The target is a halobacterial output domain-containing protein from Haloferax volcanii, possibly just one domain of it: MEDRSFPDTDTETVRVQFENGPVFRVSKGLSLREIVAHLLTPGLDEELESTLEELHSAAERQAKNGVEPDFTVLLDGVPADFDTTIDSEGLTQIRILKDAD

The starting binder is a nanobody: QVQLQESGGGLVQPGGSLTLSCAASGYTDSIDIMGWFRQAPGKENEGVAAIRWYSGRTTYADSVKGRFTISRDNAKDTVYLRMNSLKPEDTAIYYCASYVRVPGPLIHREYWGQGTQVTVSS

Backbone model:
């Protein structure tokens, strides 16, 4: 999908997509942790809501207790932590890698 | 929760005119911006025209200013792209898109139509 915006629209946002889910435009410079917390909105599809809840809970446990998640978050295929900020002007695809895969 | 359905594409001669329609359905109360993108073969997607849902303000790519007009039917959740003085370089798949407001600071969910082909050929 093209990374361009409508003509003369605000450039203070970036685009993110969880797995093959919907594309969201969010404030530039937010961390993965912040994005997940903002997107925990009732009414999203069932699959995305479950993923966001898992990410949010894992981020909370890491912050409070130092417990590392049993998965890896990939931003455009690159491992990232919950404090990684998303500033890319293009679409950032967020994937969850679990187990030995 | 928003569905977009395009119509009105087709084959037209250079200098001709064509009007595309995009009907939005579902939960449309939170639409913020709606408009059109296009993608020509071998090229990246390009924003063409947009209309702010509540203010009615319109914007256009420089390449179409003066030739294309985006409008909204105030009684319907439908936008139109009237394309005049069409050129071969306007040939593309035209996509309707909408940015729908969701809770959170500057957060929108993108919705896209399936696309409609416009071909300008002599």
């Amino acid at each position: 999908m093209e990374d361009r915006s409508f003509p003369d629209t605000d450039t203070e946002t970036v685009r993110v997509q969880f797995e093959n889910g919907p594309v969201f435009r969010v404030s530039k410079g937010l961390s993965l942790r912040e994005i997940v917390a903002h997107l925990l909105t009732p009414g999203l599809d069932e699959e995305l809501e479950s993923t966001l809840e898992e990410l949010h809970s894992a981020a909370e446990r890491q912050a409070k207790n130092g417990v590392e998640p049993d998965f890896t978050v990939l931003l455009d295929g690159v491992p990232a932590d919950f404090d990684t900020t998303i500033d890319s002007e293009g679409l950032t695809q967020i994937r969850i890698l679990k187990d030995a895969d | 929760q928003v569905q977009l359905q395009e119509s009105g594409g087709g084959l037209v001669q250079p200098g001709g005119s064509l009007t595309l329609s995009c009907a939005a359905s579902g939960y449309t109360d939170s639409i913020d911006i709606m408009g059109w993108f296009r993608q020509a073969p071998g090229k990246e997607n390009e924003g063409v025209a947009a209309i702010r849902w509540y203010s009615g303000r319109t914007t256009y790519a420089d390449s179409v200013k003066g030739r294309f007009t985006i409008s909204r039917d105030n009684a319907k959740d439908t936008v139109y792209l009237r394309m005049n003085s069409l050129k071969p370089e306007d040939t593309a798949i035209y996509y309707c898109a909408s940015y729908v407001r969701v809770p959170g600071p500057l957060i929108h969910r993108e919705y896209w139509g399936q696309g409609t082909q416009v071909t300008v050929s002599s």

At the site, the nanobody's framework, CDR1 and CDR2 meet the target's N-terminal loop around F6, while CDR3 pairs with the target strand carrying V23 and R25 and reaches H38 on a helix. Numbering is sequential along each chain and follows no antibody scheme. All structures and binding effects here are computed, and none is measured.

## Candidate 1: T59→W

In silico, T59→W in CDR2 should lower affinity for the target. The threonine hydrogen-bonds to the backbone of target P7 and rests against P7 and D8. Tryptophan removes that hydroxyl and may be too bulky, though the variant has no reliable pose to check. The starting design remains the baseline.

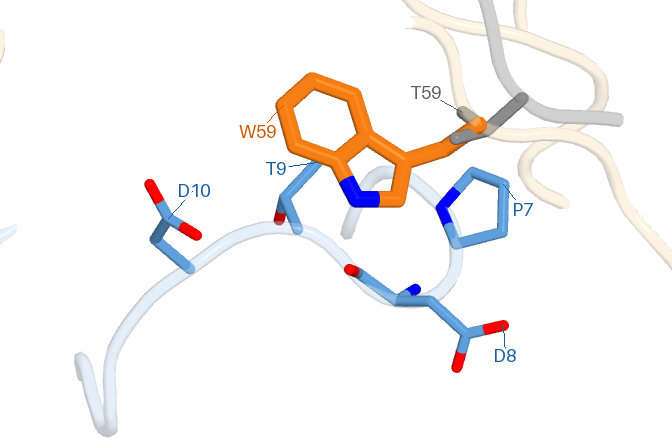
T59→W beside target P7 and D8, with the old side chain gray, the new one orange and target residues blue. Only one of the repeated predictions is pictured each time, with dashes for its possible hydrogen bonds; a bond that most other predictions lack is treated as absent in the text.

## Candidate 2: I107→D and R109→L

The predicted binding call for I107→D with R109→L, both in CDR3, is a large loss. In the baseline, I107 touches target H38 and R109 lies against P22 and F24. The variant cannot be placed with confidence, and either lost packing or the shift in charge could be responsible.

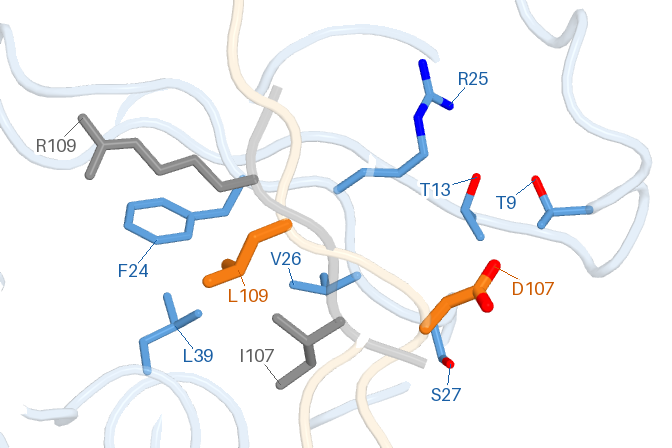
I107→D and R109→L near target F24, R25 and V26.

## Candidate 3: G56→D and Y99→E

Following G56→D in CDR2 and Y99→E in CDR3, predicted binding is reduced. G56 has no stable partner, whereas Y99 sits against target F6 and hydrogen-bonds to R25. With two new acids and no trustworthy pose, we cannot assign the loss to either.

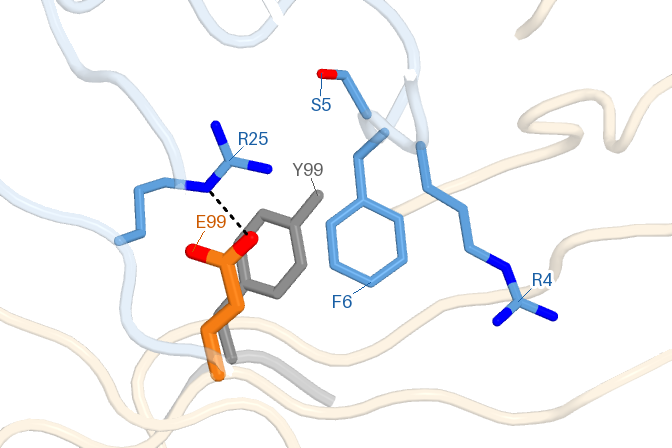
Y99→E beside target F6 and R25.

## Candidate 4: R109→E

R109→E alone should sharply lower affinity. The arginine lies along target P22 and F24, and with glutamate no convincing complex emerges. A shorter, negative side chain probably suits this patch poorly.

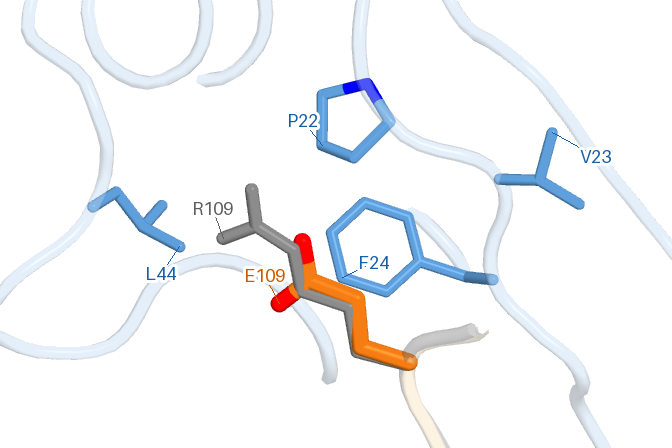
R109→E near target P22 and F24.

## Candidate 5: W53→Y

The computed call for W53→Y in CDR2 is essentially no change. Neither aromatic ring engages the target steadily. A backbone hydrogen bond between nanobody N45 and target E2 disappears at little apparent cost. The baseline keeps W53.

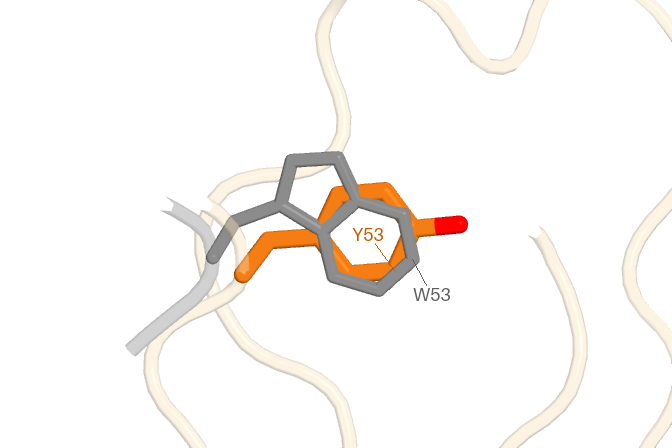
W53→Y, with no target residue near enough to draw.

## Candidate 6: P103→S

With P103→S in CDR3, modelled binding is enhanced. Proline leans on target T41, while serine contacts and hydrogen-bonds to H38. Nearby, nanobody L106 gains backbone hydrogen bonds with target S27 and replaces P105 against H38. Removing the proline ring may let the loop settle along the strand. This becomes the baseline.

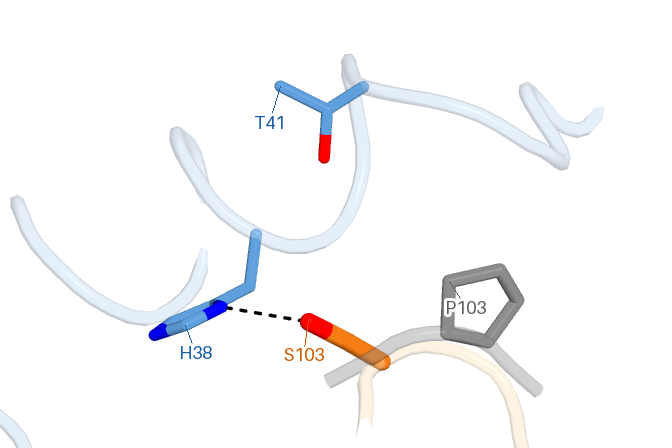
P103→S beside target H38 and T41.

## Candidate 7: I33→V and R109→E

In silico, I33→V in CDR1 with R109→E should greatly lower affinity. I33 touches target F6, and in this baseline R109 adds a salt bridge with target D45 to its packing. No dependable pose results. Glutamate could repel D45, and its earlier showing alone makes it the likelier cause.

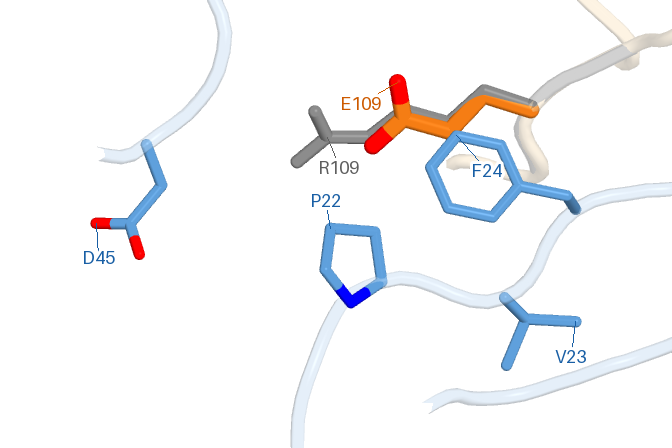
R109→E near target P22, F24 and D45.

## Candidate 8: A50→V and R109→K

The predicted call for A50→V in CDR2 with R109→K is a large loss. Valine may crowd target F6, which alanine already touches. Lysine keeps the charge but lacks arginine's flat guanidinium group for the surface at target P22, F24 and D45. The pose is uncertain, and the two effects cannot be separated.

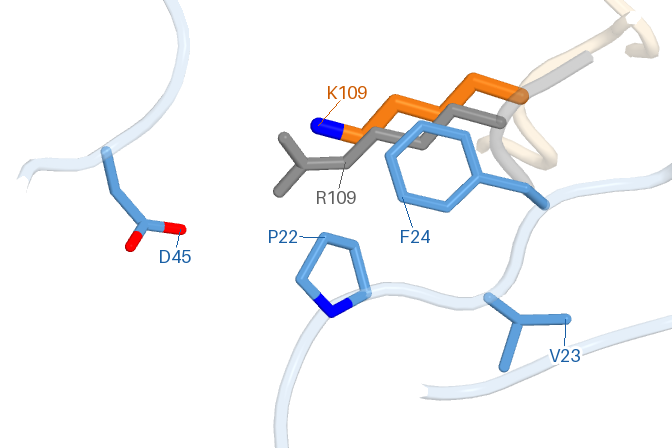
R109→K near target P22, F24 and D45.

## Candidate 9: E110→L

Following E110→L in CDR3, expected binding is much reduced. The glutamate forms salt bridges with target R15 and R25 and pairs its backbone with V23. Leucine cannot balance either arginine, which plausibly explains why the variant finds no secure position.

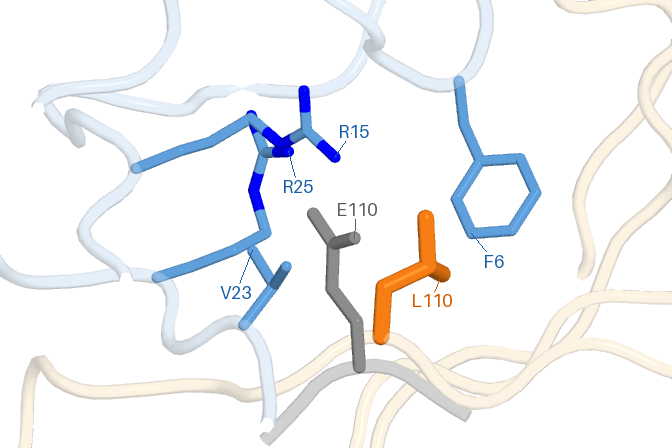
E110→L laid onto the earlier design's pose, near target R15, V23 and R25.

## Candidate 10: S98→M

S98→M in CDR3 should lower affinity substantially. Serine only grazes target F6, and methionine makes no lasting contact, so the contacts do not explain a loss this large.

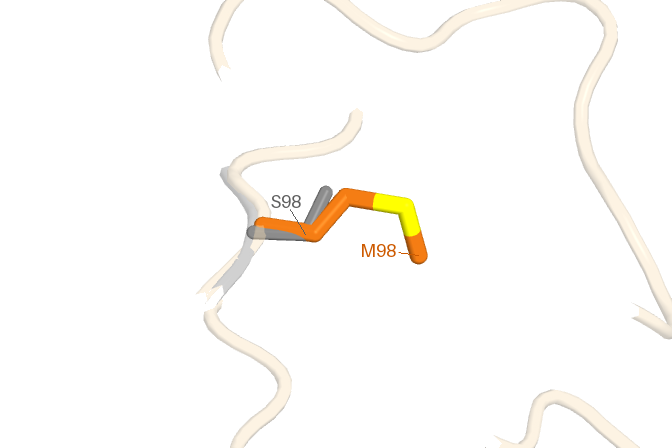
S98→M, with no target residue within drawing range.

## Candidate 11: I33→V and T59→G

For I33→V with T59→G, the computed call is a loss. Valine still meets target F6, but glycine gives up the hydrogen bond to P7 and most of the packing on P7 and D8. That points toward position 59, although neither substitution is tested alone.

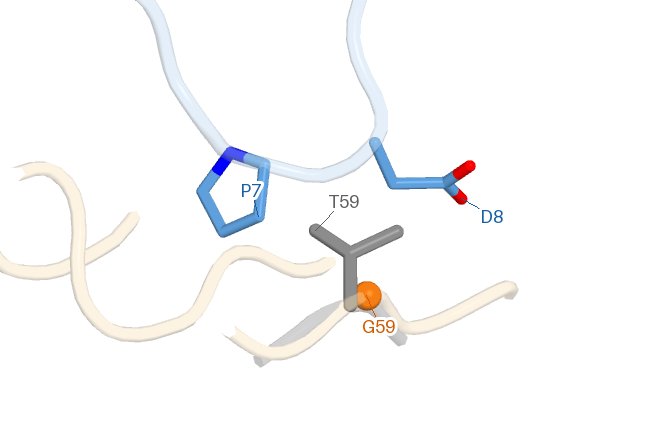
T59→G beside target P7 and D8.

## Candidate 12: L106→Q

After L106→Q in CDR3, predicted binding is reduced. Leucine rests on target H38 while its backbone bonds to S27. Glutamine loses those bonds and merely brushes R25, V26, S27 and H38. Leucine's packing may help hold the backbone in register.

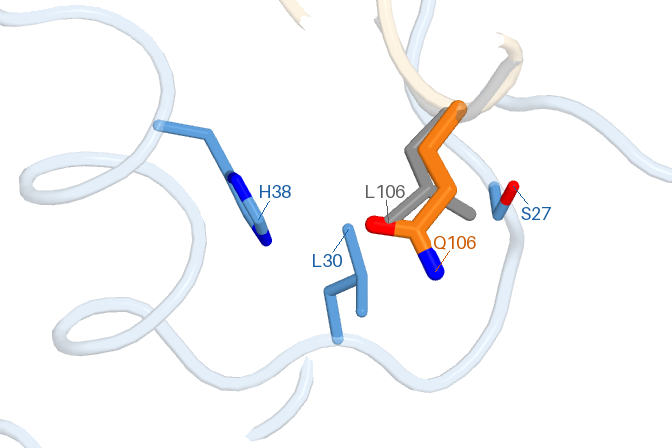
L106→Q near target S27, L30 and H38.

## Candidate 13: E110→F

In silico, E110→F should weaken binding severely. Like leucine, phenylalanine removes the charge that engages target R15 and R25, and it leaves no credible pose. Hydrophobic bulk seems a poor replacement for those salt bridges.

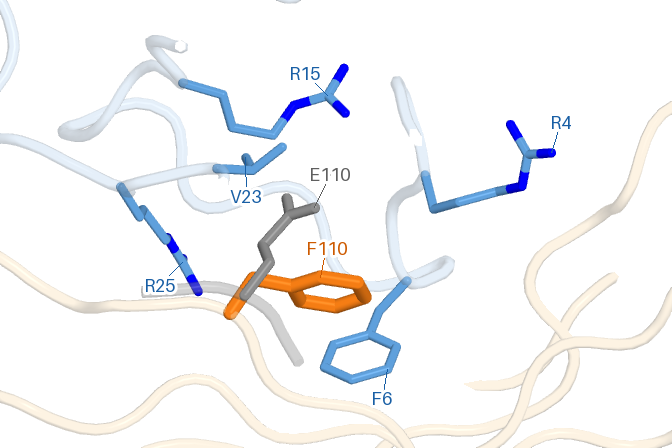
E110→F near target R15, V23 and R25.

## Candidate 14: Y99→E

The predicted call for Y99→E alone is a gain. Glutamate keeps the contact with target F6 and turns the hydrogen bond to R25 into a salt bridge, so that arginine now pairs with both E99 and E110. The packing of E110 shifts from R25 to R15. The loss in candidate 3 may therefore reflect G56→D or the proline then at 103. E99 joins the baseline.

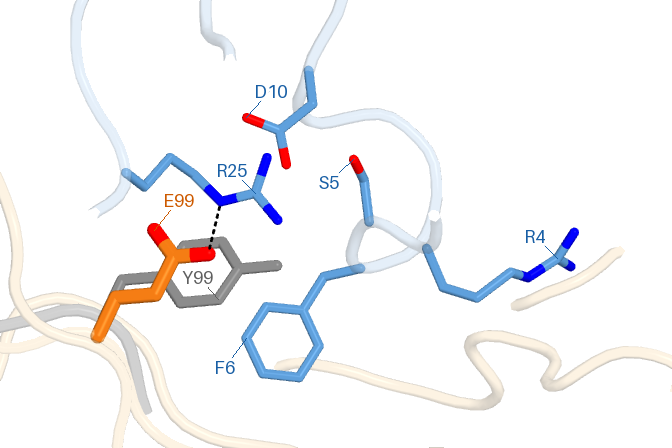
Y99→E beside target F6 and R25.

## Candidate 15: L106→N and I107→F

Following L106→N and I107→F, modelled binding is about the same. Asparagine preserves the backbone pairing with target S27 and touches T13 in place of H38. I107 by now lies among target F24, V26, L30, I35, H38 and L39, of which phenylalanine retains V26, L30 and H38. Nanobody S103 also lets go of H38. The contacts do not show why this costs so little, and neither substitution is kept.

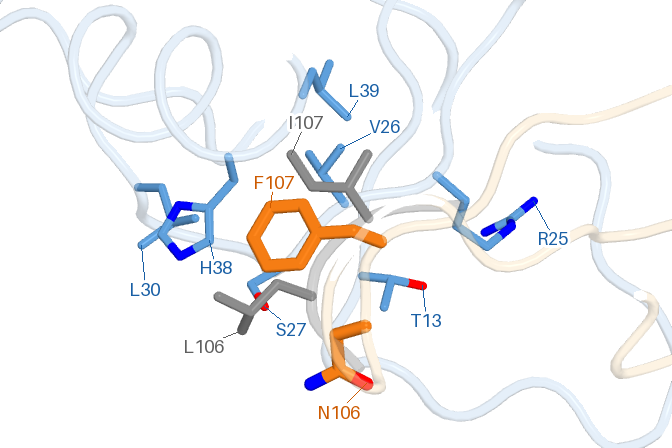
L106→N and I107→F near target T13, V26, S27, L30 and H38.

## Candidate 16: R109→T

R109→T should lower affinity steeply. Threonine is short and neutral, so it probably can neither cover target P22 and F24 nor replace the salt bridge to D45. Again, the complex is poorly defined without this arginine.

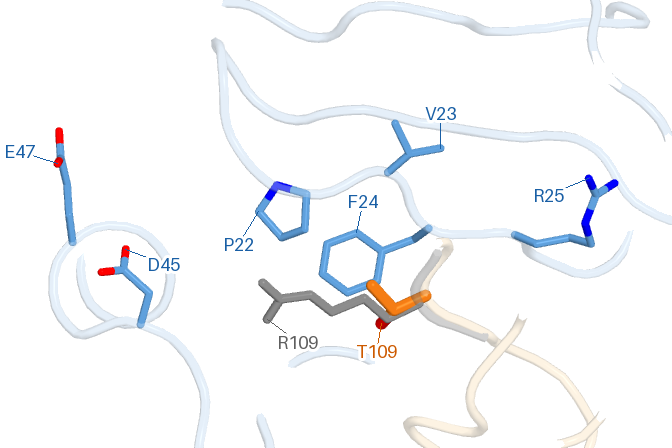
R109→T near target P22, F24 and D45.

## Candidate 17: S103→A and P105→D

The computed call for S103→A with P105→D, both in CDR3, is a gain. Alanine stays against target H38 without the hydrogen bond, and aspartate, like proline, only skims S27. Nanobody V102 gains a contact with target L44. The loop may adjust more easily without its proline, but neither substitution can claim the credit. Both enter the baseline.

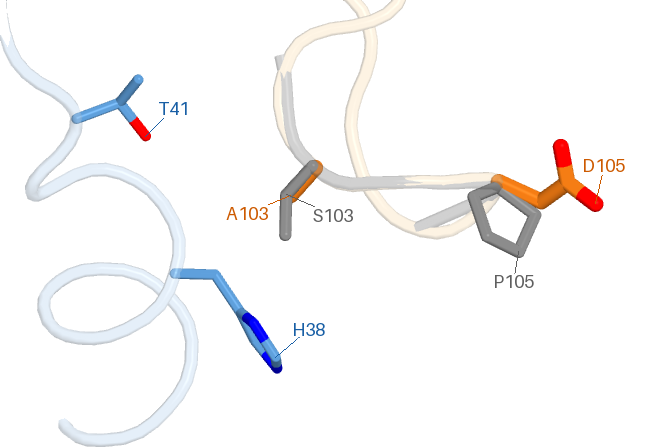
S103→A and P105→D, shown with target H38 and T41.

## Candidate 18: H108→D

With H108→D in CDR3, expected binding is greatly reduced. Histidine pairs with target R25 through its backbone, which aspartate could also do, yet the variant has no reliable pose. The contact alone does not explain this, though aspartate's lower preference for strands may matter.

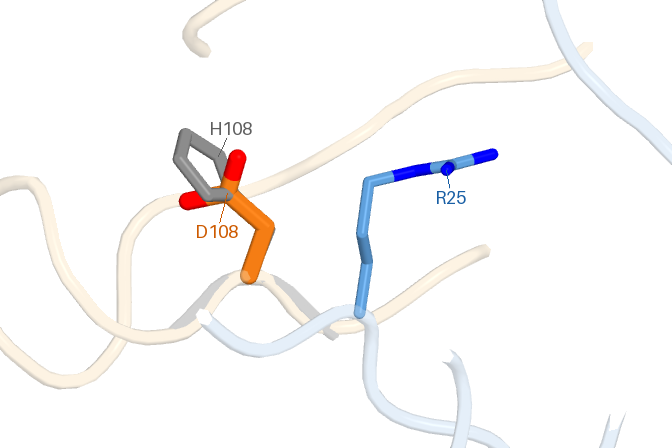
H108→D beside target R25.

## Candidate 19: D105→M

In silico, D105→M should lower affinity. The faint contact with target S27 goes, and framework E44 no longer meets target E2, which removes both packing and a like-charge pairing. These changes offer no clear explanation, and D105 stays.

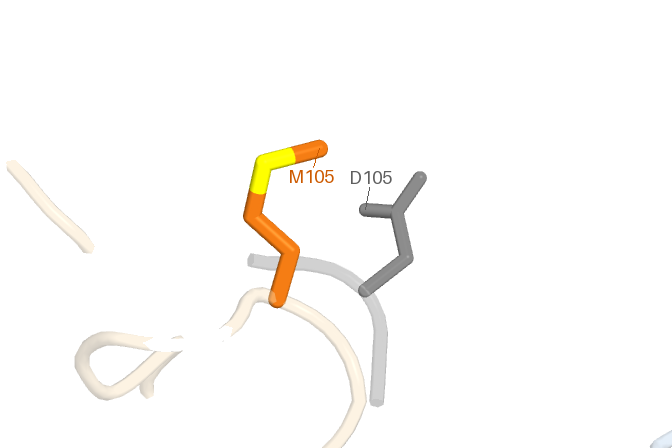
D105→M, with no target residue close enough to show.

## The resulting design

The best design is candidate 17, carrying Y99→E, P103→A and P105→D. It is predicted to bind far better than the start, with moderate confidence in its interface.

Its sequence is: QVQLQESGGGLVQPGGSLTLSCAASGYTDSIDIMGWFRQAPGKENEGVAAIRWYSGRTTYADSVKGRFTISRDNAKDTVYLRMNSLKPEDTAIYYCASEVRVAGDLIHREYWGQGTQVTVSS

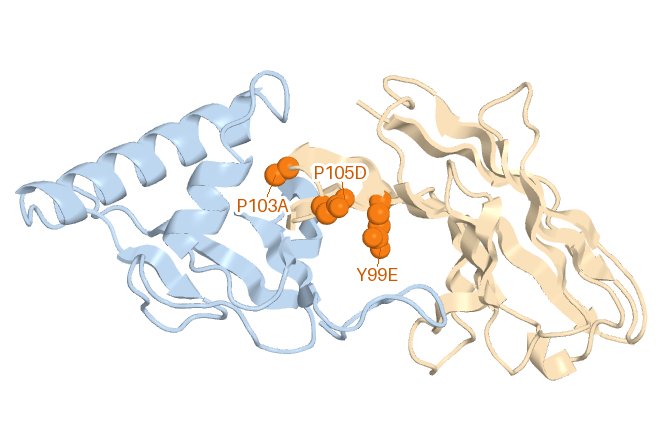
The whole final complex, with the target pale blue, the nanobody pale orange and side chains that differ from the start as orange spheres.

The predictions favor a CDR3 that runs along the target strand, with the backbones of L106, H108 and E110 paired to target S27, R25 and V23. They favor glutamates at 99 and 110 facing target R25 and R15, and arginine at 109 over P22 and F24. Hydrophobic I107 fills the patch between strand and helix, although N106 with F107 does about as well. In the preceding turn, a small residue at 103 with aspartate at 105 fares best. Nanobody I33, F37, A50 and A97 surround target F6, while T59 holds the backbone of P7.

The same predictions argue against replacing R109, putting a hydrophobic residue at 110, or trading T59 for something much larger or smaller. They also disfavor glutamine at 106, aspartate at 108 and methionine at 98 or 105, even though those last two positions hardly touch the target.